# Nanobody mutations against a DUF302 domain-containing protein

A single glutamine, projecting from a helix beside a patch of nonpolar side chains, sat in the middle of this binding site. The target was a DUF302 domain-containing protein from unclassified Flavobacteriales, possibly one domain of the full protein, and the binder was a nanobody. All structures and binding outcomes described here came from computer prediction, not measurement.

Target sequence: MYYIEKNVNMPIEKADEKVREALKEVGFGIITEIDMQATLKKKIDKDIKPYKILGACNPNFAYQAIQEEEKIGIMLPCNVPLIDNGDGTTNVAVMNPVTALSIVGNDKIIPFAEEVKVLLEKALNSL

Starting nanobody sequence: QVQLVESGGGLVQAGGSLRLSCTASGRTSSLEIVAWFRQAPGKERDRVSAINLKVDVTWYHDSVKGRFTISRDNAKNTVYLQMNSLKPEDTAVYYCAASTANLAFLERAYDYWGQGTQVTVSS

Predicted complex (target, then binder):
Amino acid sequence: MYYIEKNVNMPIEKADEKVREALKEVGFGIITEIDMQATLKKKIDKDIKPYKILGACNPNFAYQAIQEEEKIGIMLPCNVPLIDNGDGTTNVAVMNPVTALSIVGNDKIIPFAEEVKVLLEKALNSL
Amino acid sequence: QVQLVESGGGLVQAGGSLRLSCTASGRTSSLEIVAWFRQAPGKERDRVSAINLKVDVTWYHDSVKGRFTISRDNAKNTVYLQMNSLKPEDTAVYYCAASTANLAFLERAYDYWGQGTQVTVSS
């Protein structure tokens, strides 16, 4: 599966705060975000439930990956959707780096994906 | 400055076990990752296993999964590599390396290196 996920028993605004804290503890900071609900309403006048995409980055990973695979920016940052389930809970999903980085085909960065996956799982499990 | 000293290498029969030790001294509090690399004659040096000291996460190369275990003893500033079910292809010089980065998969991301210890696995 191209993602790993967890449902958390809190509204999306609180989940946003907790996710940022959890990712920071494993070395990932949030460097960008997209409010997809607001974007779709603005661009095409369509309504969806609250949906936010956080862009998580570990600078040490990014630095090393860019040196070995110049166009790796296509796969960066690690996107983290936060999705309101409509019942007071929030789904938190993050890219599965093992699946995502496998399509790059670069032997120097593919083995690293498992290490990153474990860090992301540790962050999700701490929620 | 950090210094790393490996020990525990030697000659062992196929199927046997060895435990490597890497003891760190100096300004060790800044270290975030310790890894074991190995280099067989005529081959590139490859990362075999790593441990993230801050979050206690481990990684293993596929060729050693299930056979090797990395662990640490913080009181002794020592990281271990337990190598079980050894095969002749595990023969190499094993290096301990450490980094202040919280992710380090490239060899050049490792700031400190030990002198290496020889592991020889006979058939």
């Amino acid at each position: 599966m191209y993602y790993i996920e967890k449902n958390v028993n809190m509204p999306i605004e609180k989940a946003d705060e907790k996710v940022r804290e959890a990712l920071k503890e494993v070395g990932f900071g949030i460097i960008t975000e997209i409010d997809m609900q607001a974007t779709l309403k603005k661009k095409i006048d369509k309504d969806i439930k609250p949906y936010k995409i956080l862009g998580a980055c570990n600078p040490n990973f990014a630095y090393q990956a860019i040196q070995e695979e110049e166009k790796i920016g296509i796969m960066l940052p690690c996107n983290v959707p936060l999705i309101d389930n409509g019942d007071g809970t929030t789904n938190v999903a993050v890219m599965n780096p093992v699946t995502a980085l496998s399509i790059v085909g670069n032997d120097k960065i593919i083995p690293f994906a498992e290490e990153v996956k474990v860090l992301l799982e540790k962050a999700l499990n701490s929620l | 400055q950090v210094q790393l000293v490996e020990s525990g290498g030697g000659l062992v029969q196929a199927g046997g076990s060895l435990r490597l030790s890497c003891t760190a001294s100096g300004r060790t509090s800044s270290l975030e990752i310790v890894a074991w690399f190995r280099q067989a004659p005529g081959k590139e040096r490859d990362r075999v296993s790593a441990i993230n000291l801050k979050v206690d996460v481990t990684w293993y190369h596929d060729s050693v999964k299930g056979r090797f275990t990395i662990s640490r003893d913080n009181a002794k500033n020592t990281v271990y590599l337990q190598m079980n079910s050894l095969k002749p292809e595990d023969t190499a010089v094993y290096y301990c390396a450490a980094s202040t980065a919280n992710l380090a998969f490239l060899e050049r991301a490792y700031d400190y290196w030990g002198q290496g210890t020889q592991v020889t696995v006979s058939s």

Residues were numbered sequentially along each chain, without an antibody numbering scheme. In the starting model, the target's Gln64 hydrogen-bonded to the backbone of the nanobody's CDR3 loop. CDR2 lay against a second target helix, running from Pro111 to Lys122, where the nanobody's framework residues Arg47 and Lys65 formed salt bridges with the target's Glu115 and Glu114, respectively. Each trial mutated the incumbent, the best design up to that point, and was compared with it.

## Trial 1: valine 55 to aspartate

Changing valine 55 to aspartate in CDR2 was predicted to be strongly deleterious. Val55 had rested against the target's Lys122, and the mutant could not be placed on the target with confidence. Although aspartate can pair with lysine, this position may have depended on nonpolar contact with the lysine's hydrocarbon stem. The starting design remained the incumbent.

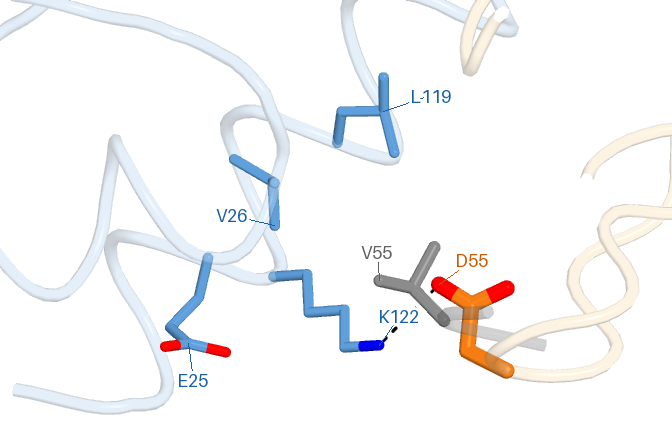
Valine 55 to aspartate near the target's Val26 and Lys122, with the old side chain gray, the new one orange and target residues blue. Throughout, dashed lines are the polar contacts of just the one model drawn; some don't hold up in repeat predictions, and the text doesn't count them.

## Trial 2: leucine 103 to arginine

With leucine 103 mutated to arginine in CDR3, the nanobody was predicted to bind far worse. Leu103 had nestled among the target's Asn58, Phe61, Glu115, Val116 and Leu119, its backbone bonded to Gln64. No reliable complex emerged for the mutant, which was dropped. A long, charged side chain probably suited this largely hydrophobic pocket poorly, even with a glutamate at its rim.

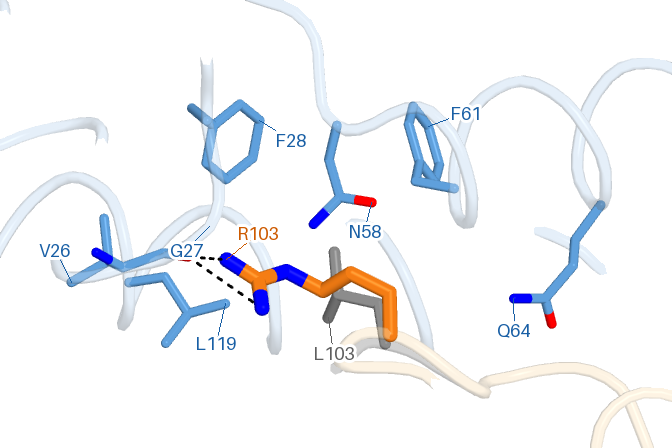
Leucine 103 to arginine, with the target's Phe28, Asn58, Phe61 and Leu119.

## Trial 3: phenylalanine 105 to histidine

Mutating phenylalanine 105 to histidine in CDR3 was computed to be highly unfavorable. Phe105 had covered the target's Phe61, Gln64, Ala65, Ile109 and Phe112 and made a backbone hydrogen bond to Gln64. Histidine offered another ring, but its polar nitrogens were presumably a poor match for that oily surface. Its binding mode was uncertain, and Phe105 stayed.

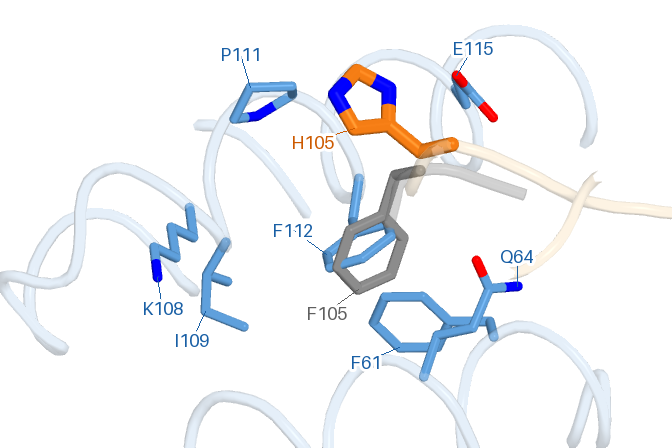
Phenylalanine 105 to histidine, with the target's Phe61, Gln64, Ile109 and Phe112.

## Trial 4: asparagine 102 to tyrosine and leucine 103 to tyrosine

The modelled interaction became much weaker when asparagine 102 and leucine 103 were both changed to tyrosine. In the incumbent, Asn102 hydrogen-bonded to the target's Asn58 and Asn60, next to the pocket holding Leu103. The double mutant found no dependable placement and was discarded. Lost hydrogen bonds or crowding could have been responsible, and the two mutations could not be separated.

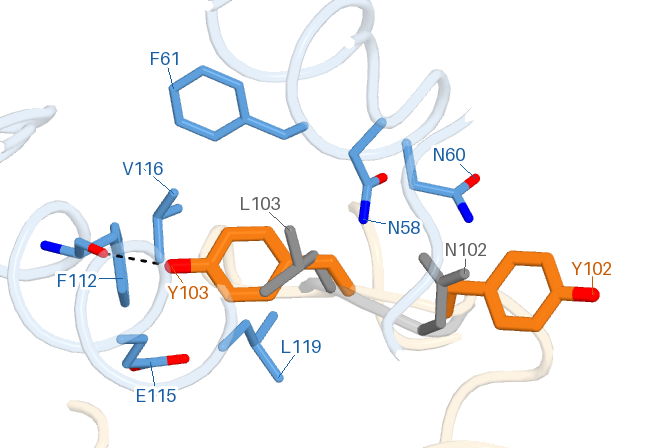
Asparagine 102 and leucine 103 to tyrosine, with the target's Asn58, Asn60, Phe61 and Val116.

## Trial 5: leucine 103 to histidine

Leucine 103 to histidine was predicted to be severely deleterious. Where the leucine had met the target's Phe61, Val116 and Leu119, the histidine gave no trustworthy arrangement to inspect. Together with the arginine result, this suggested that the pocket disfavored polar groups even in a compact side chain. The incumbent was unchanged.

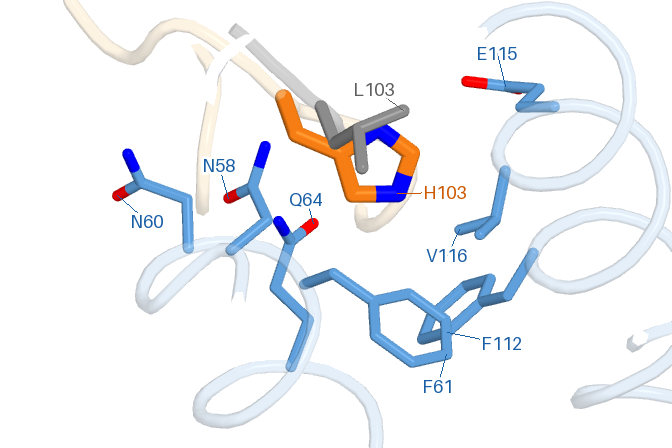
Leucine 103 to histidine, with the target's Phe61, Phe112 and Val116.

## Trial 6: valine 57 to alanine and leucine 106 to isoleucine

Combining valine 57 to alanine in CDR2 with leucine 106 to isoleucine in CDR3 gave a design predicted to bind worse. Ala57 still touched the target's Val118 but no longer reached Leu119. Ile106 kept the leucine's contacts with the target's Gln64 and Glu68, while the nanobody's Phe105 slipped off the target's Phe61. Thinner packing was a plausible cause, though neither mutation could be singled out. Neither was kept.

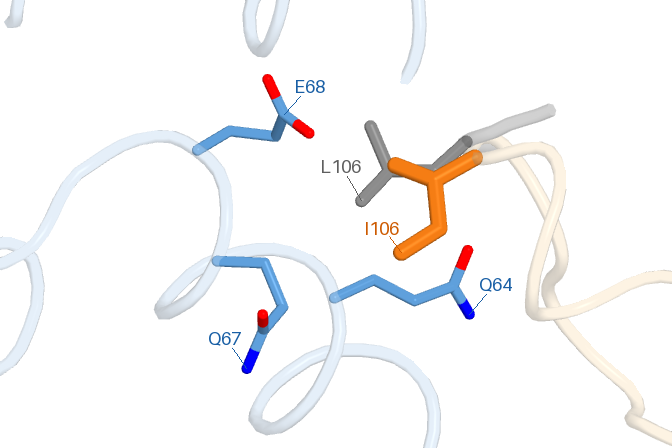
Leucine 106 to isoleucine, with the target's Gln64, Gln67 and Glu68.

## Trial 7: alanine 109 to glycine

Trimming alanine 109 to glycine in CDR3 was computed to be very unfavorable. Ala109 had leaned on the target's Gln64, and without its methyl group the complex could not be modelled with confidence. That small contact hardly explained so large a loss, and glycine may also have made the loop too flexible. Ala109 was retained.

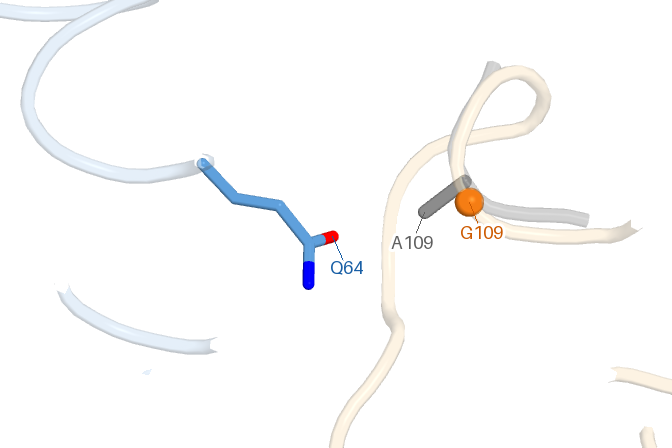
Alanine 109 to glycine beside the target's Gln64.

## Trial 8: asparagine 102 to serine and leucine 106 to valine

Asparagine 102 to serine, made together with leucine 106 to valine, greatly weakened the modelled interaction. Both CDR3 side chains became shorter, so Ser102 may have fallen short of the target's Asn58 and Asn60, and Val106 may have covered less of Gln64 and Glu68. With no reliable structure, neither possibility could be checked. The starting design still stood.

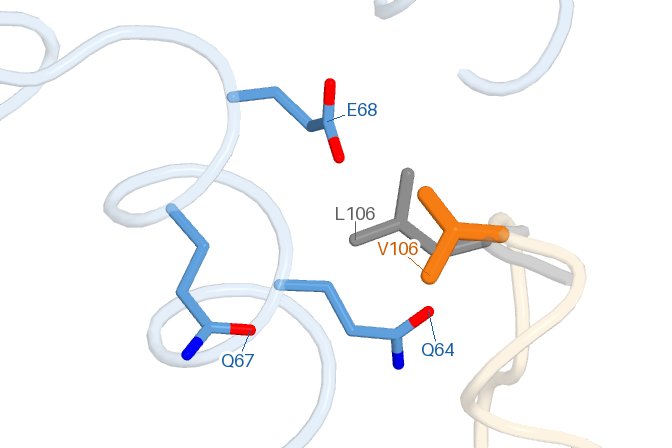
Leucine 106 to valine, with the target's Gln64, Gln67 and Glu68.

## Trial 9: leucine 103 to phenylalanine and arginine 108 to aspartate

Leucine 103 to phenylalanine with arginine 108 to aspartate, both in CDR3, was predicted to be beneficial, and the pair became the incumbent. Phe103 kept the target's Phe61, Glu115 and Val116 and the backbone bond to Gln64, while trading Asn58 and Leu119 for Asn60 and Phe112. Arg108 had hydrogen-bonded to the target's Gln67 and formed a salt bridge with Glu68, whereas Asp108 made no lasting contact.

Nearby, the nanobody's Phe105 left the target's Phe61 and its packing against Gln64 and gained Pro111. The nanobody's Leu106 reached the target's Phe112, and its Trp59 lost a hydrogen bond to the target's Pro111 backbone. Better filling of the pocket was a reasonable explanation, but the gain belonged to the two mutations jointly.

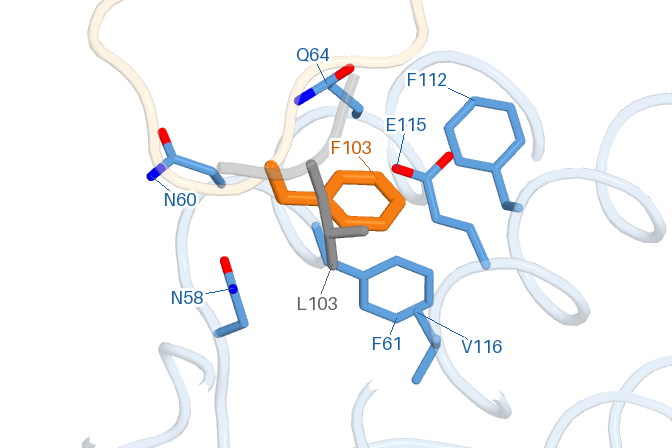
Leucine 103 to phenylalanine, with the target's Asn60, Phe61, Phe112 and Val116.

## Trial 10: phenylalanine 103 to asparagine and alanine 104 to histidine

A variant carrying phenylalanine 103 to asparagine and alanine 104 to histidine was predicted to bind much worse. Phe103 had filled the pocket, while Ala104 only grazed the target's Gln64. The variant had no convincing binding mode and was set aside. A small amide in the pocket fitted the earlier pattern of polar losses, although the bulkier His104 could also have contributed.

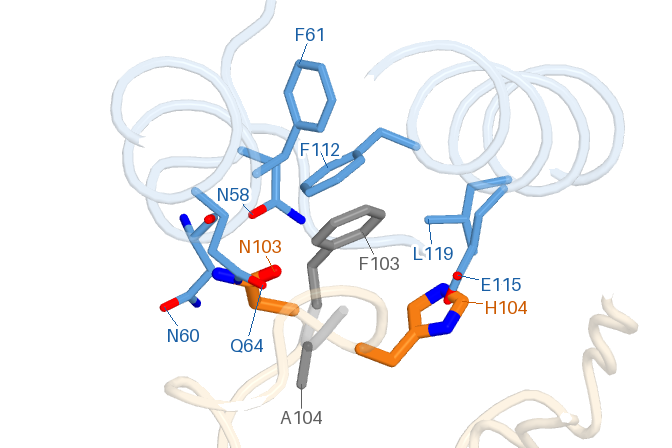
Phenylalanine 103 to asparagine and alanine 104 to histidine, laid onto the incumbent's pose near the target's Phe61, Gln64 and Phe112.

## Trial 11: phenylalanine 103 to histidine

On its own, phenylalanine 103 to histidine was computed to be strongly unfavorable. The phenyl ring had sat against the target's Phe61, Phe112 and Val116, but the histidine variant could not be positioned reliably. Aromatic character alone was apparently insufficient in this pocket, so Phe103 stayed.

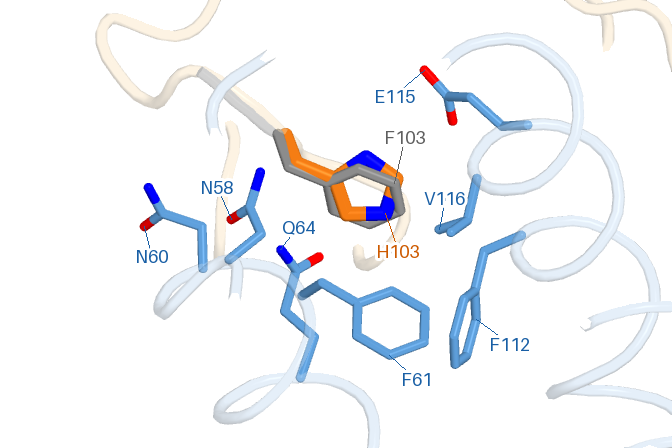
Phenylalanine 103 to histidine, with the target's Phe61, Phe112 and Val116.

## Trial 12: alanine 104 to threonine

Alanine 104 to threonine in CDR3 was predicted to be deleterious. Like the alanine, Thr104 only brushed the target's Gln64, adding a faint touch on Glu115, while the nanobody's Leu106 lost contact with the target's Phe112. The branched side chain may have nudged the loop without gaining anything useful. The mutation was not carried forward.

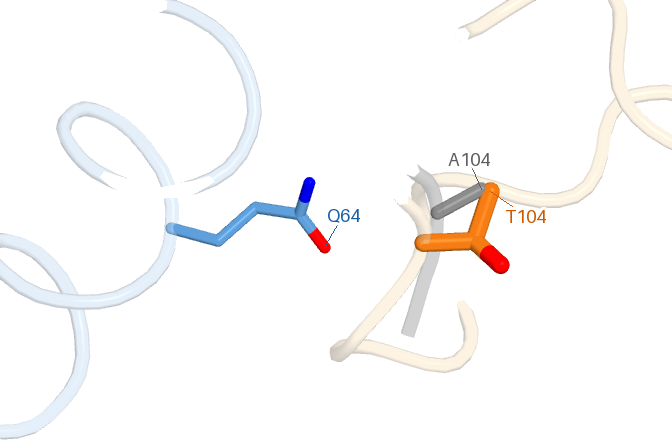
Alanine 104 to threonine beside the target's Gln64.

## Trial 13: phenylalanine 105 to valine

The modelled interaction grew stronger with phenylalanine 105 changed to valine, making this the new incumbent. Val105 preserved the backbone bond to the target's Gln64 and the packing on Pro111 and Phe112. The nanobody's Trp59 gained a hydrogen bond to the target's Glu114, and its Phe103 reached the target's Leu119, which Val57 in CDR2 no longer touched. Given the histidine result, this position seemed to need nonpolar character more than a ring, and the smaller residue may have let its neighbors settle.

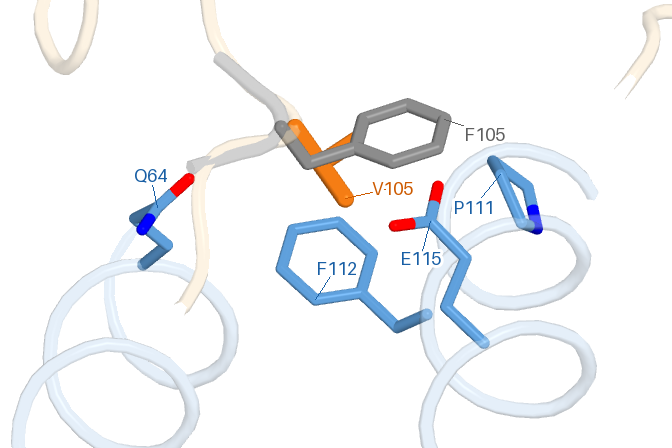
Phenylalanine 105 to valine, with the target's Gln64, Pro111 and Phe112.

## Trial 14: valine 57 to tryptophan

Enlarging valine 57 to tryptophan in CDR2 gave a nanobody predicted to bind far worse. Val57 had lain against the target's Val118, and the mutant yielded no dependable complex. The large indole probably lacked room against this helix. Val57 was kept.

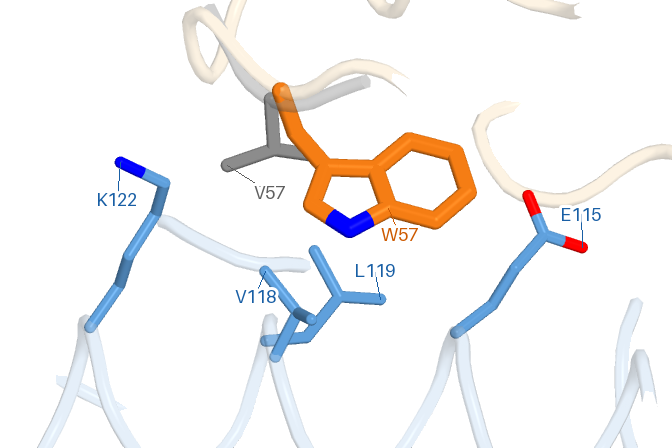
Valine 57 to tryptophan, with the target's Val118, Leu119 and Lys122.

## Trial 15: leucine 106 to arginine

Leucine 106 to arginine was computed to be favorable and was adopted into the incumbent. Arg106 retained the leucine's backbone bond to the target's Gln64 and its packing on Gln64, Gln67, Glu68 and Phe112, and added a salt bridge with Glu68. The nanobody's Ala109 also regained contact with the target's Gln64. Arginine's stem apparently did the leucine's work, while its charged tip supplied the partner that Glu68 had lost with the nanobody's Arg108.

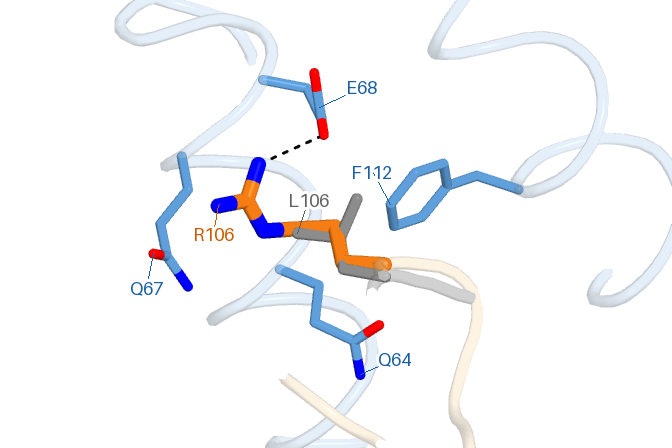
Leucine 106 to arginine, with the target's Gln64, Gln67, Glu68 and Phe112.

## Trial 16: phenylalanine 103 to tyrosine

Phenylalanine 103 to tyrosine was predicted to be strongly deleterious. Tyr103 kept all of the phenylalanine's contacts and even added a hydrogen bond to the backbone of the target's Phe112, so the contacts did not explain the loss. Burying a hydroxyl may have cost more than that bond returned, in line with the other polar residues tried here. The incumbent held.

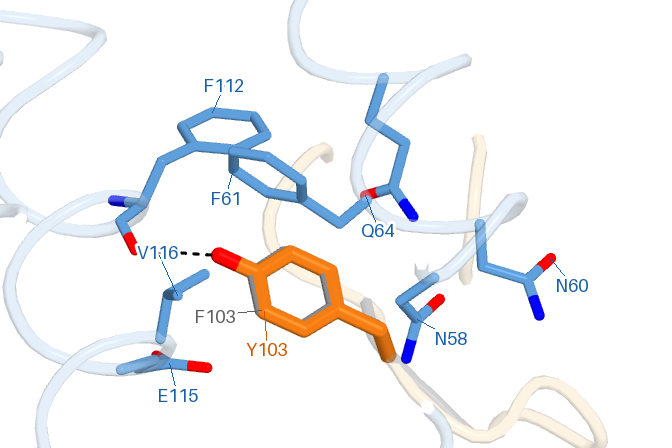
Phenylalanine 103 to tyrosine, with the target's Phe61, Phe112 and Val116.

## Trial 17: arginine 106 to serine and alanine 109 to leucine

Pairing arginine 106 to serine with alanine 109 to leucine made the modelled interaction much weaker. Ser106 held only the target's Gln64, giving up Gln67, Phe112 and the Glu68 salt bridge, while Leu109 added the target's Tyr63 to its Gln64 contact. The nanobody's Ala101 and Val105 also came away from the target's Asn60 and Pro111, respectively. The lost contacts likely outweighed the new one, though neither mutation was tested alone. Both were dropped.

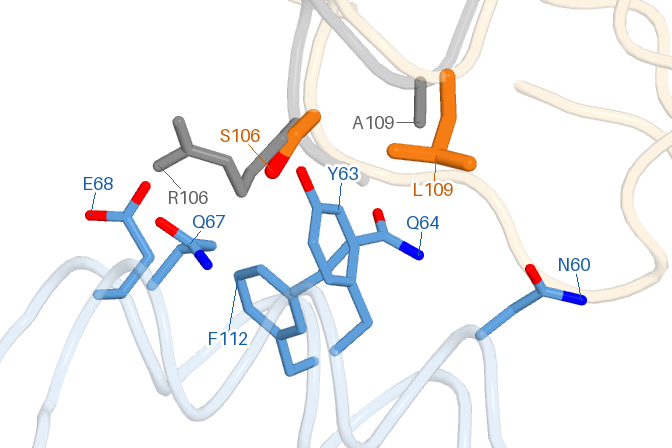
Arginine 106 to serine and alanine 109 to leucine, with the target's Tyr63, Gln64, Gln67 and Glu68.

## Trial 18: alanine 109 to valine

Alanine 109 to valine was predicted to be neutral. Val109 rested on the target's Gln64 just as the alanine had, suggesting room for a slightly larger side chain but no reward for it. The incumbent kept Ala109.

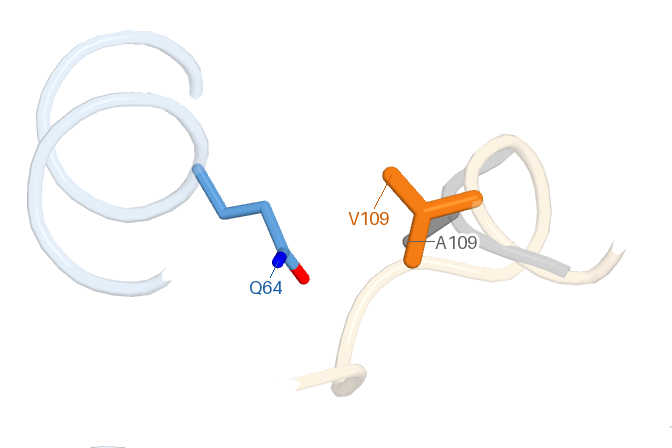
Alanine 109 to valine beside the target's Gln64.

## The final design and the target's preferences

The best design came from trial 15 and carried leucine 103 to phenylalanine, phenylalanine 105 to valine, leucine 106 to arginine and arginine 108 to aspartate. It was predicted to bind far better than the starting nanobody, although its modelled interface was only moderately confident.

Final nanobody sequence: QVQLVESGGGLVQAGGSLRLSCTASGRTSSLEIVAWFRQAPGKERDRVSAINLKVDVTWYHDSVKGRFTISRDNAKNTVYLQMNSLKPEDTAVYYCAASTANFAVREDAYDYWGQGTQVTVSS

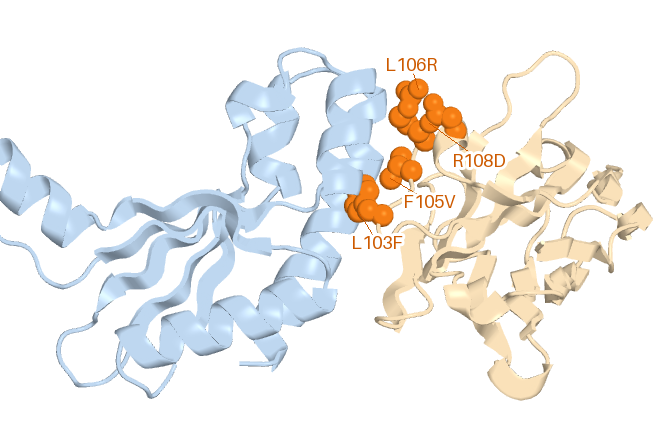
The whole final complex, with the target pale blue, the nanobody pale orange and the side chains that differ from the start as orange spheres.

The predictions favored a CDR3 whose backbone gripped the target's Gln64 through positions 103, 105 and 106. Position 103 called for a wholly nonpolar side chain in the pocket lined by the target's Phe61, Phe112, Val116 and Leu119, with phenylalanine in the best design. Position 105 did best with a compact hydrophobic residue against the target's Pro111 and Phe112, and position 106 with an arginine able both to pack and to pair with the target's Glu68. Asp108 made no steady contact, and its own value was never isolated.

Around that core, the predictions favored alanine at 104, alanine or valine at 109, and valines at 55 and 57 against the target's Val26, Val118 and Lys122. The nanobody's Asn102 kept its hydrogen bonds to the target's Asn58 and Asn60, though it was only ever mutated in pairs. Its Arg47, Trp59 and Lys65 engaged the target's Glu114 and Glu115 but went untested, as did its Asp62, which lay close to the like charge of Glu114.

The changes to avoid, by these predictions, were aspartate at 55, tryptophan at 57, threonine at 104, histidine at 105, glycine at 109 and, most consistently, any of the polar or charged side chains tried at 103.